A minibinder against metalloproteinase inhibitor 2-like from Syngnathidae

The starting design was a 66-residue minibinder that laid its second and third helices against the C-terminal region of its target, metalloproteinase inhibitor 2-like from Syngnathidae.

Target sequence, possibly one domain of the protein: MSWKNFVLPLLLLCLWGPCEEGAQACTCFPMHPQAVYCQADAVVIKAKVVGVTPGTEGRLTKYDINLIETFKGAEKLFTAIYTGPNPAACGVTLTKGVEYLLMGRPDSNASLHVHLCDFYQPWDDLSNKQRDVLYHYGEGCDCTIKTCFSFPCCMTVPTECLWTDFLPKMSNGDQAQNFACIKKRGGSCAWYEGVAHNHRDDLPGHEMETNQ

Starting design: SKEEAIKKYEKLLEEMKEEKKKNPNGKLTEEEVESYKKKASKIYIKSDDQELFTKIQYKMLEIVKQ

Predicted complex (target, then binder):
């Protein structure tokens, strides 16, 4: 009979089988947390994880949450977030009883999804400077954070902030943790370093004031 | 200040030239170059002077290539 019958089944296997398995590891392009915040459909919240329904290869993991604060996004009382069932499917791993800063996106049903390449952190692991810059991220969504992978890395327009944490083989990400790129009055952008707000730990002679 | 950043950059460039002379082949190692890039980035973060940082990057590249 025809060689077309052999070729057609092989092409169908290529189109359906390998493409549908989704067995590839999760790979993320480095993104400054502010760049995640500034995505047009981003939802940014503080929430406590109160339950988990583990996912499988056909089902997302569901985390039940108590919403504490909304930093960005529609006024909606989210009671859960959804993620991949494991890290290879870009799922995040959250701990029951822990409060998190979460950045994610709604799906078509307005369910909030958090991806491994988004941003999430235990709230108590955020420094005071990180907590301050979170409130300034919105001031720089018209700016561009330019990632510097090598020298030379130069500003091409005044609305760029040079992100140099990646130079060279950086590990701790000082600009990612403690800085926001914000728009100045003249229309240019610059790095704003977060301010450590007053925290009343009872060490003698060591108090910081807050404006709240 | 800009003046303080310039002084720190000039000290860094001098250290690069001296370290280069100490090496047997007259060239900085990859590890040394990466260490100096990290130091320059720390100076940039505190000064936020992108034009100065651009100039320093090109001066550092010249030292590496010589």
């Amino acid at each position: 009979m025809s060689w077309k019958n052999f070729v057609l089944p092989l092409l169908l296997l290529c189109l359906w089988g390998p493409c549908e398995e989704g067995a590839q590891a999760c790979t993320c392009f480095p993104m400054h947390p502010q760049a995640v915040y500034c995505q047009a459909d981003a939802v940014v919240i503080k929430a406590k994880v109160v339950g988990v329904t583990p996912g499988t290869e056909g089902r997302l993991t569901k985390y039940d949450i108590n919403l504490i604060e909304t930093f960005k996004g529609a006024e909606k009382l989210f009671t859960a977030i959804y993620t991949g069932p494991n890290p290879a499917a870009c799922g995040v791993t959250l701990t029951k009883g822990v409060e998190y800063l979460l950045m994610g996106r709604p799906d078509s049903n307005a369910s909030l999804h958090v991806h491994l390449c988004d941003f999430y952190q235990p709230w108590d692991d955020l420094s005071n400077k990180q907590r301050d810059v979170l409130y300034h991220y919105g001031e720089g969504c018209d700016c561009t954070i330019k990632t510097c992978f090598s020298f030379p890395c130069c500003m091409t327009v005044p609305t760029e902030c040079l992100w140099t944490d990646f130079l060279p083989k950086m590990s701790n990400g000082d600009q990612a943790q403690n800085f926001a790129c914000i728009k100045k009055r003249g229309g240019s952008c610059a790095w704003y370093e977060g301010v450590a707000h007053n925290h009343r730990d009872d060490l003698p002679g060591h108090e910081m004031e807050t404006n709240q | 200040s800009k003046e303080e950043a310039i002084k720190k950059y000039e000290k860094l460039l001098e250290e690069m030239k001296e370290e280069k002379k100490k090496n047997p082949n007259g060239k900085l190692t990859e590890e040394e170059v990466e260490s100096y890039k990290k130091k320059a980035s720390k100076i940039y973060i505190k000064s936020d002077d992108q034009e100065l940082f651009t100039k320093i990057q090109y001066k550092m590249l010249e030292i590496v290539k010589q």

The binder's third helix followed a target loop, with F53, Q57, M60 and L61 gathered around the target's F151. Binder Q57 was hydrogen-bonded to the backbone of target C153, and binder Q50 to the backbone of a target strand at E160 and L162. The second helix contributed K37, K38, Y44 and I45, while D48, in the connecting loop, rested on the target's W191. All structures were computed, and the effect of each substitution on binding was likewise calculated rather than measured.

The F53->L mutant scored below the starting design and was set aside. From the third helix, the phenylalanine had touched the target's F151, L162 and T164, bridging loop and strand. Leucine is hydrophobic too, but it is smaller and has no flat aromatic face, so it may have been unable to span that space. The mutant could not be placed reliably on the target, which left this explanation tentative.

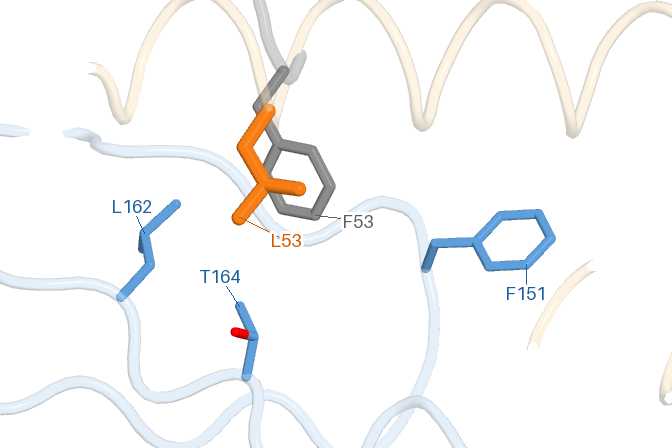
F53->L beside target F151, L162 and T164, with the old side chain in gray, the new one in orange and target residues in blue. The close-ups each come from a single predicted structure, whose polar contacts are dashed; the description keeps to bonds found in a majority of the models.

For D48->N, in the binder's loop, the predicted effect was positive, and this mutant became the best design so far. Aspartate had simply leaned on the target's W191, whereas asparagine formed a hydrogen bond to that residue's backbone. The two side chains are nearly the same shape, but the amide is neutral and can donate hydrogen bonds as well as accept them. It probably suited the site better than a carboxylate, which is costly to draw out of water.

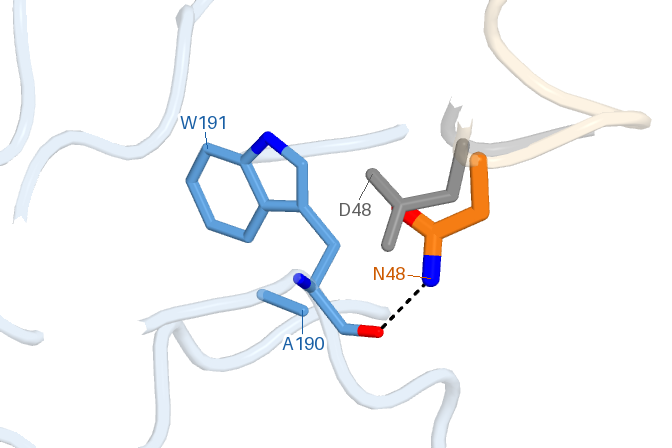
D48->N with target residues A190 and W191.

Added to that design, I45->V scored about the same and was not kept. Isoleucine, in the second helix, had lain against the target's F179, while the shorter valine only grazed target T164 and D174. The contact with F179 therefore seemed to be worth little.

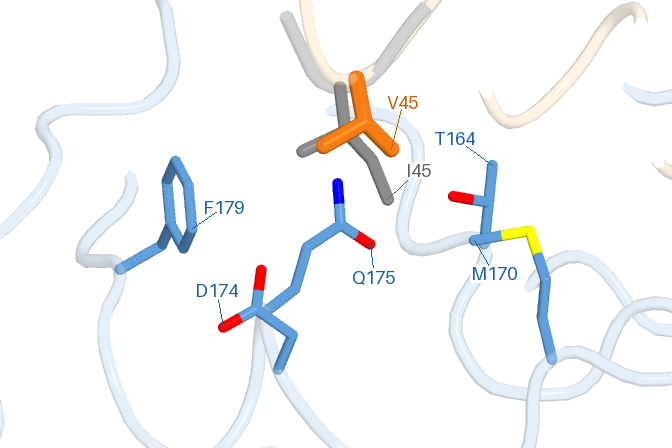
I45->V with target residues T164, M170, D174, Q175 and F179.

The Q57->D mutant scored far below the best design so far. Glutamine had rested on the target's F151 while hydrogen-bonding to the backbone of target C153. Aspartate is shorter, negatively charged and without a side-chain donor, so it plausibly could not take over either role. No dependable model of the mutant complex emerged to confirm this, and glutamine stayed.

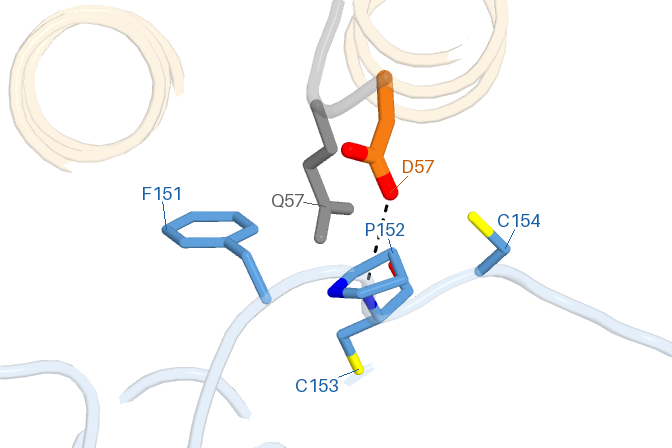
Q57->D with target residues F151, P152, C153 and C154.

In the second helix, K38->Y had a positive predicted effect and was carried forward with N48. Lysine had touched the target's P168, and tyrosine lay further along the same loop, against K169 and M170. Binder S41 also gained contact with M170, although binder F53 lost its contact with target T164. An aromatic ring offers a broad surface to methionine and to the hydrocarbon stem of lysine, which may explain the gain. Removing a positive charge near the target's K169 could also have helped.

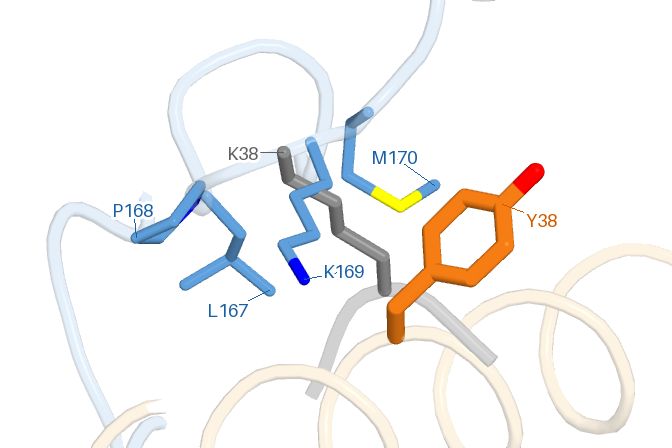
K38->Y with target residues L167, P168, K169 and M170.

Placing proline in the binder's loop, N48->P, gave a mutant that scored below the best design so far. Proline still touched the target's W191, but the hydrogen bond to its backbone was gone, as was the one from binder Q50 to the backbone of target L162. Proline has no polar side-chain group and restricts the main chain, so it may also have disturbed the start of the third helix.

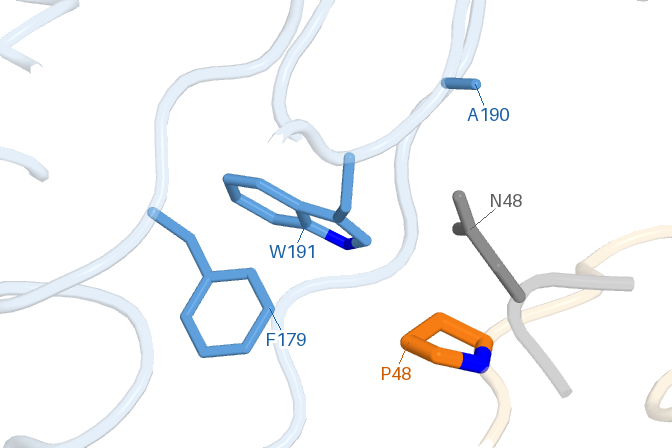
N48->P with target residues F179, A190 and W191.

The predicted effect of Q50->L was strongly negative. Glutamine had fitted against the target's M155, C161 and L162 and was hydrogen-bonded to the backbone at E160 and L162. Leucine kept contact with M155 and L162 but could not make those bonds, and binder T54 lost its own bond to the M155 backbone. New contacts, from binder Y44 to target W191 and from binder Y58 to target P152, did not compensate. The exposed backbone of this strand apparently needed a polar partner.

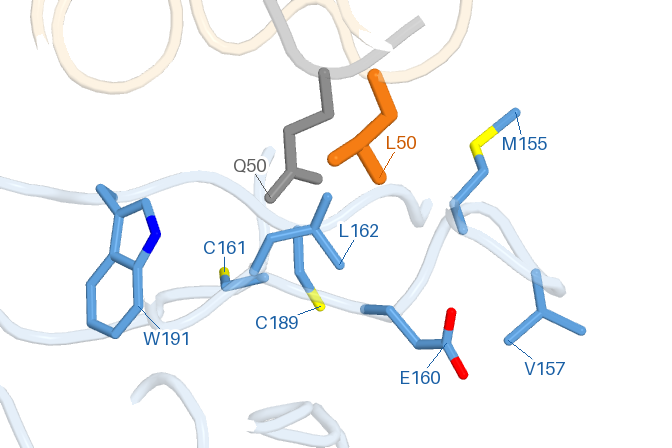
Q50->L with target residues including M155, E160, C161 and L162.

With K37->Q, the binder scored above the best design so far, and the substitution joined Y38 and N48. Both lysine and glutamine reached from the second helix to the target's F151, so the local contacts did not explain the gain. Elsewhere, binder E31 formed a salt bridge with target K169, and binder L61 lost touch with target P152. The new ion pair may have contributed, although any link to position 37 was indirect.

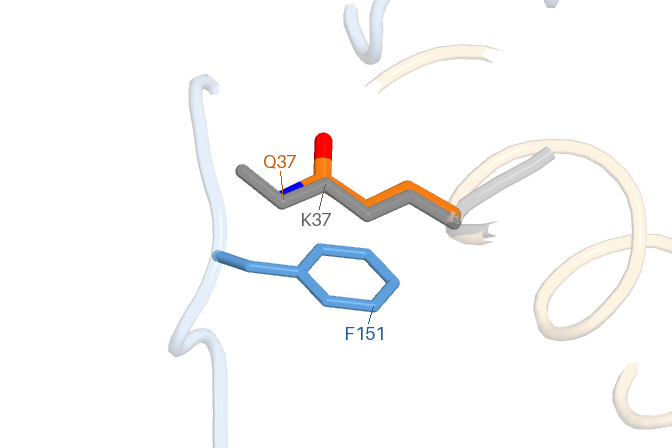
K37->Q with target residue F151.

Restoring the original loop residue, N48->D, had a large negative predicted effect. In this setting aspartate kept a hydrogen bond to the backbone of the target's W191 and also lay against A190 and W191. Binder Q57 exchanged contact with target C154 for P152, which binder L61 also regained. These shifts hardly accounted for so large a loss. A hydrogen bond alone was evidently not enough, and the likelier cause was a negative charge held against a largely nonpolar patch.

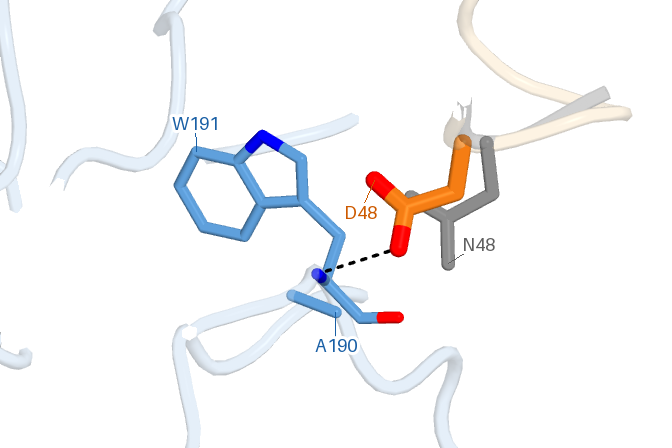
N48->D with target residues A190 and W191.

The charge reversal E31->R, in the second helix, scored below the best design so far. Glutamate had paired with the target's K169, whereas arginine found no lasting partner and would be expected to repel that lysine. Binder I45 gained contact with target M170, but binder Q57 fitted less closely against target C153 and binder M60 left target F151. The result suggested that the salt bridge was useful.

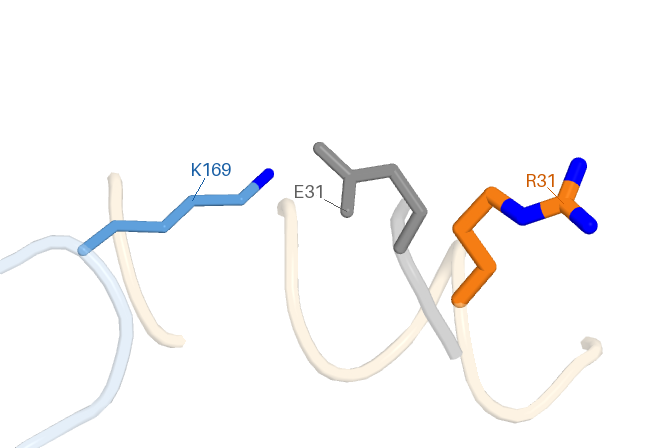
E31->R with target residue K169.

For K42->H, the predicted effect was negative. The binder's lysine had stretched from the second helix to the target's M170, while histidine made no consistent contact. The salt bridge from binder E31 to target K169 disappeared too, along with the contact between binder M60 and target F151. Lysine probably served here through its long, flexible hydrocarbon stem, whose reach a compact ring could not match.

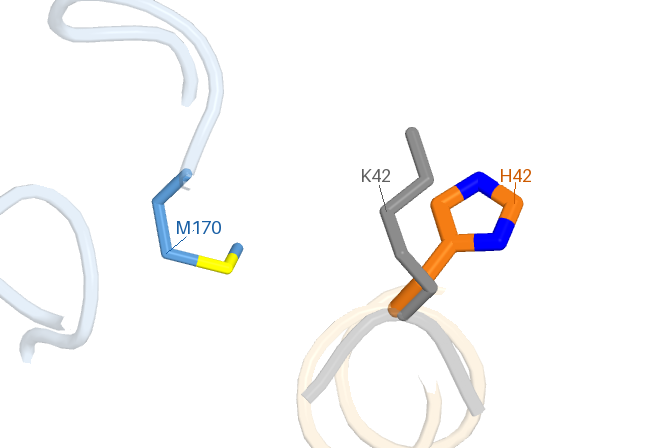
K42->H with target residue M170.

The Q57->I mutant scored far below the best design so far. Glutamine had nestled against the target's F151, C153 and C154 and bonded to the C153 backbone, but isoleucine merely brushed P152, C153 and C154. The wider interface shifted as well: binder F53 lost target F151, binder E34 moved from target P168 to F151, and binder E31 lost its salt bridge. A branched, nonpolar side chain seemed unable to hold the target loop in the same position against the binder.

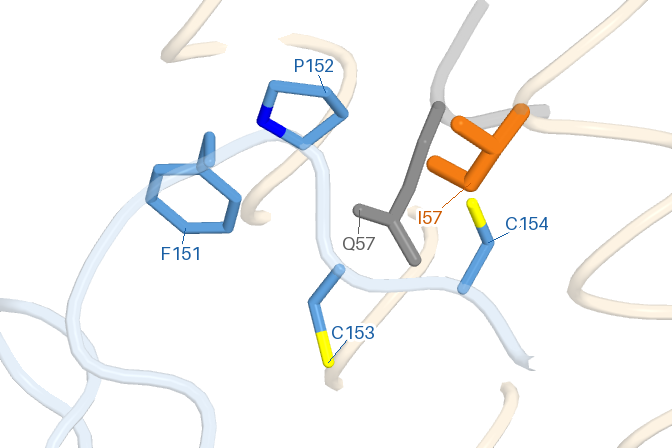
Q57->I with target residues F151, P152, C153 and C154.

A hydrophobic substitution in the binder's loop, N48->I, had a strongly negative predicted effect. Isoleucine lay against the target's F179 and W191 but gave up the hydrogen bond to the W191 backbone. Although some contacts appeared elsewhere, binder F53 and M60 both came away from target F151, and binder E31 parted from target K169. Even with aromatic neighbors, this position appeared to call for a neutral polar group.

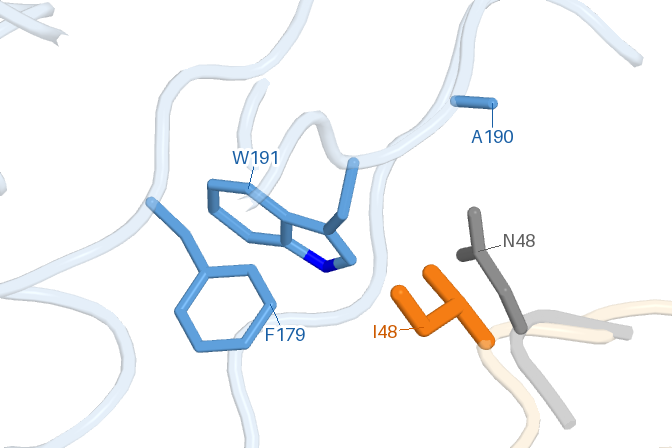
N48->I with target residues F179, A190 and W191.

Exchanging one isomer for another, I45->L, produced a mutant that scored below the best design so far. In that design isoleucine only skimmed the target's T164, M170, Q175 and F179. Leucine made firmer contact with M170 and Q175, while binder M60 lost target F151. A closer fit on the second helix may have come at the expense of the third, but the contacts gave no clear explanation.

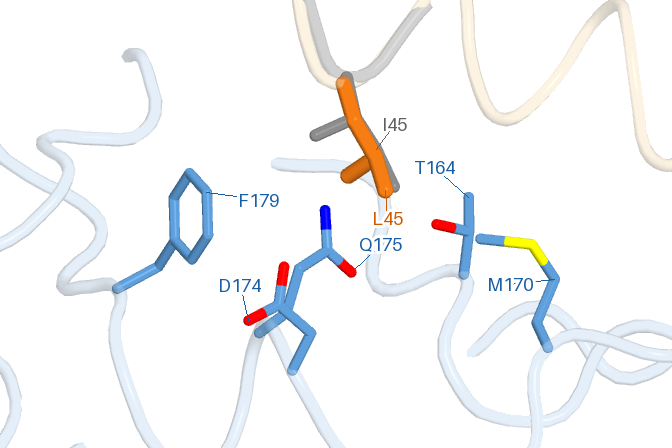
I45->L with target residues T164, M170, D174, Q175 and F179.

The predicted effect of Q57->L was large and negative. The mutant's position on the target was too uncertain for its contacts to be read. Leucine approaches glutamine in size, but its side chain cannot hydrogen-bond to the backbone of the target's C153. Taken with aspartate and isoleucine, it suggested that this position depended on both the reach and the amide of glutamine.

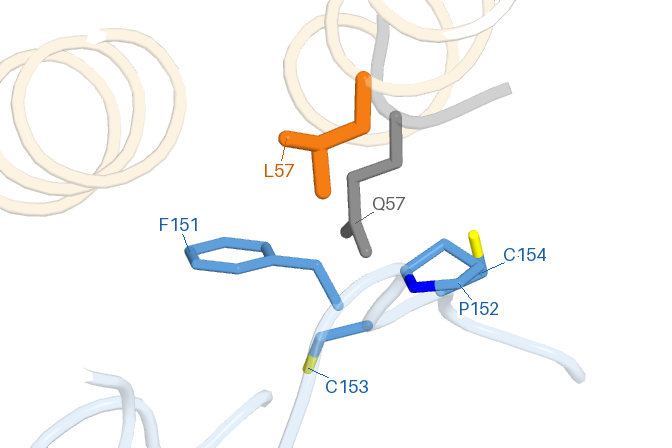
Q57->L with target residues F151, P152, C153 and C154.

The best design overall carried K37->Q/K38->Y/D48->N. It scored far above the starting design, and its interface was predicted with confidence.

Final design: SKEEAIKKYEKLLEEMKEEKKKNPNGKLTEEEVESYQYKASKIYIKSNDQELFTKIQYKMLEIVKQ

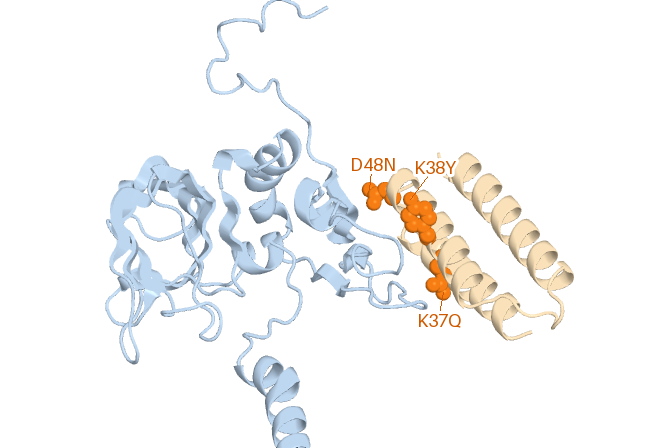
The whole final complex, with the target in pale blue, the binder in pale orange and the side chains that differ from the start as orange spheres.

Above all, the predictions favored neutral amides facing the target's exposed backbone: binder N48 at target W191, Q50 at target E160 and L162, and Q57 at target C153. They also favored an aromatic ring at binder position 53, spanning the target's F151, L162 and T164, and glutamine over lysine at position 37, beside F151. Binder Y44, T54, Y58 and M60 added contacts in the final model but were never varied. Along the target's K169 and M170, the preferred binder residues were an aromatic Y38, a long-chained K42 and an acidic E31.

The substitutions to avoid, on these predictions, were aliphatic residues in place of the amides at binder positions 48, 50 and 57, and aspartate at 48 or 57. Smaller penalties came with proline at 48, arginine at 31, histidine at 42 and leucine at 45 or 53, while valine was tolerated at 45. Although the target site displayed many hydrophobic side chains, predicted binding was best when the binder both covered them and supplied uncharged hydrogen-bonding partners to the backbone between them.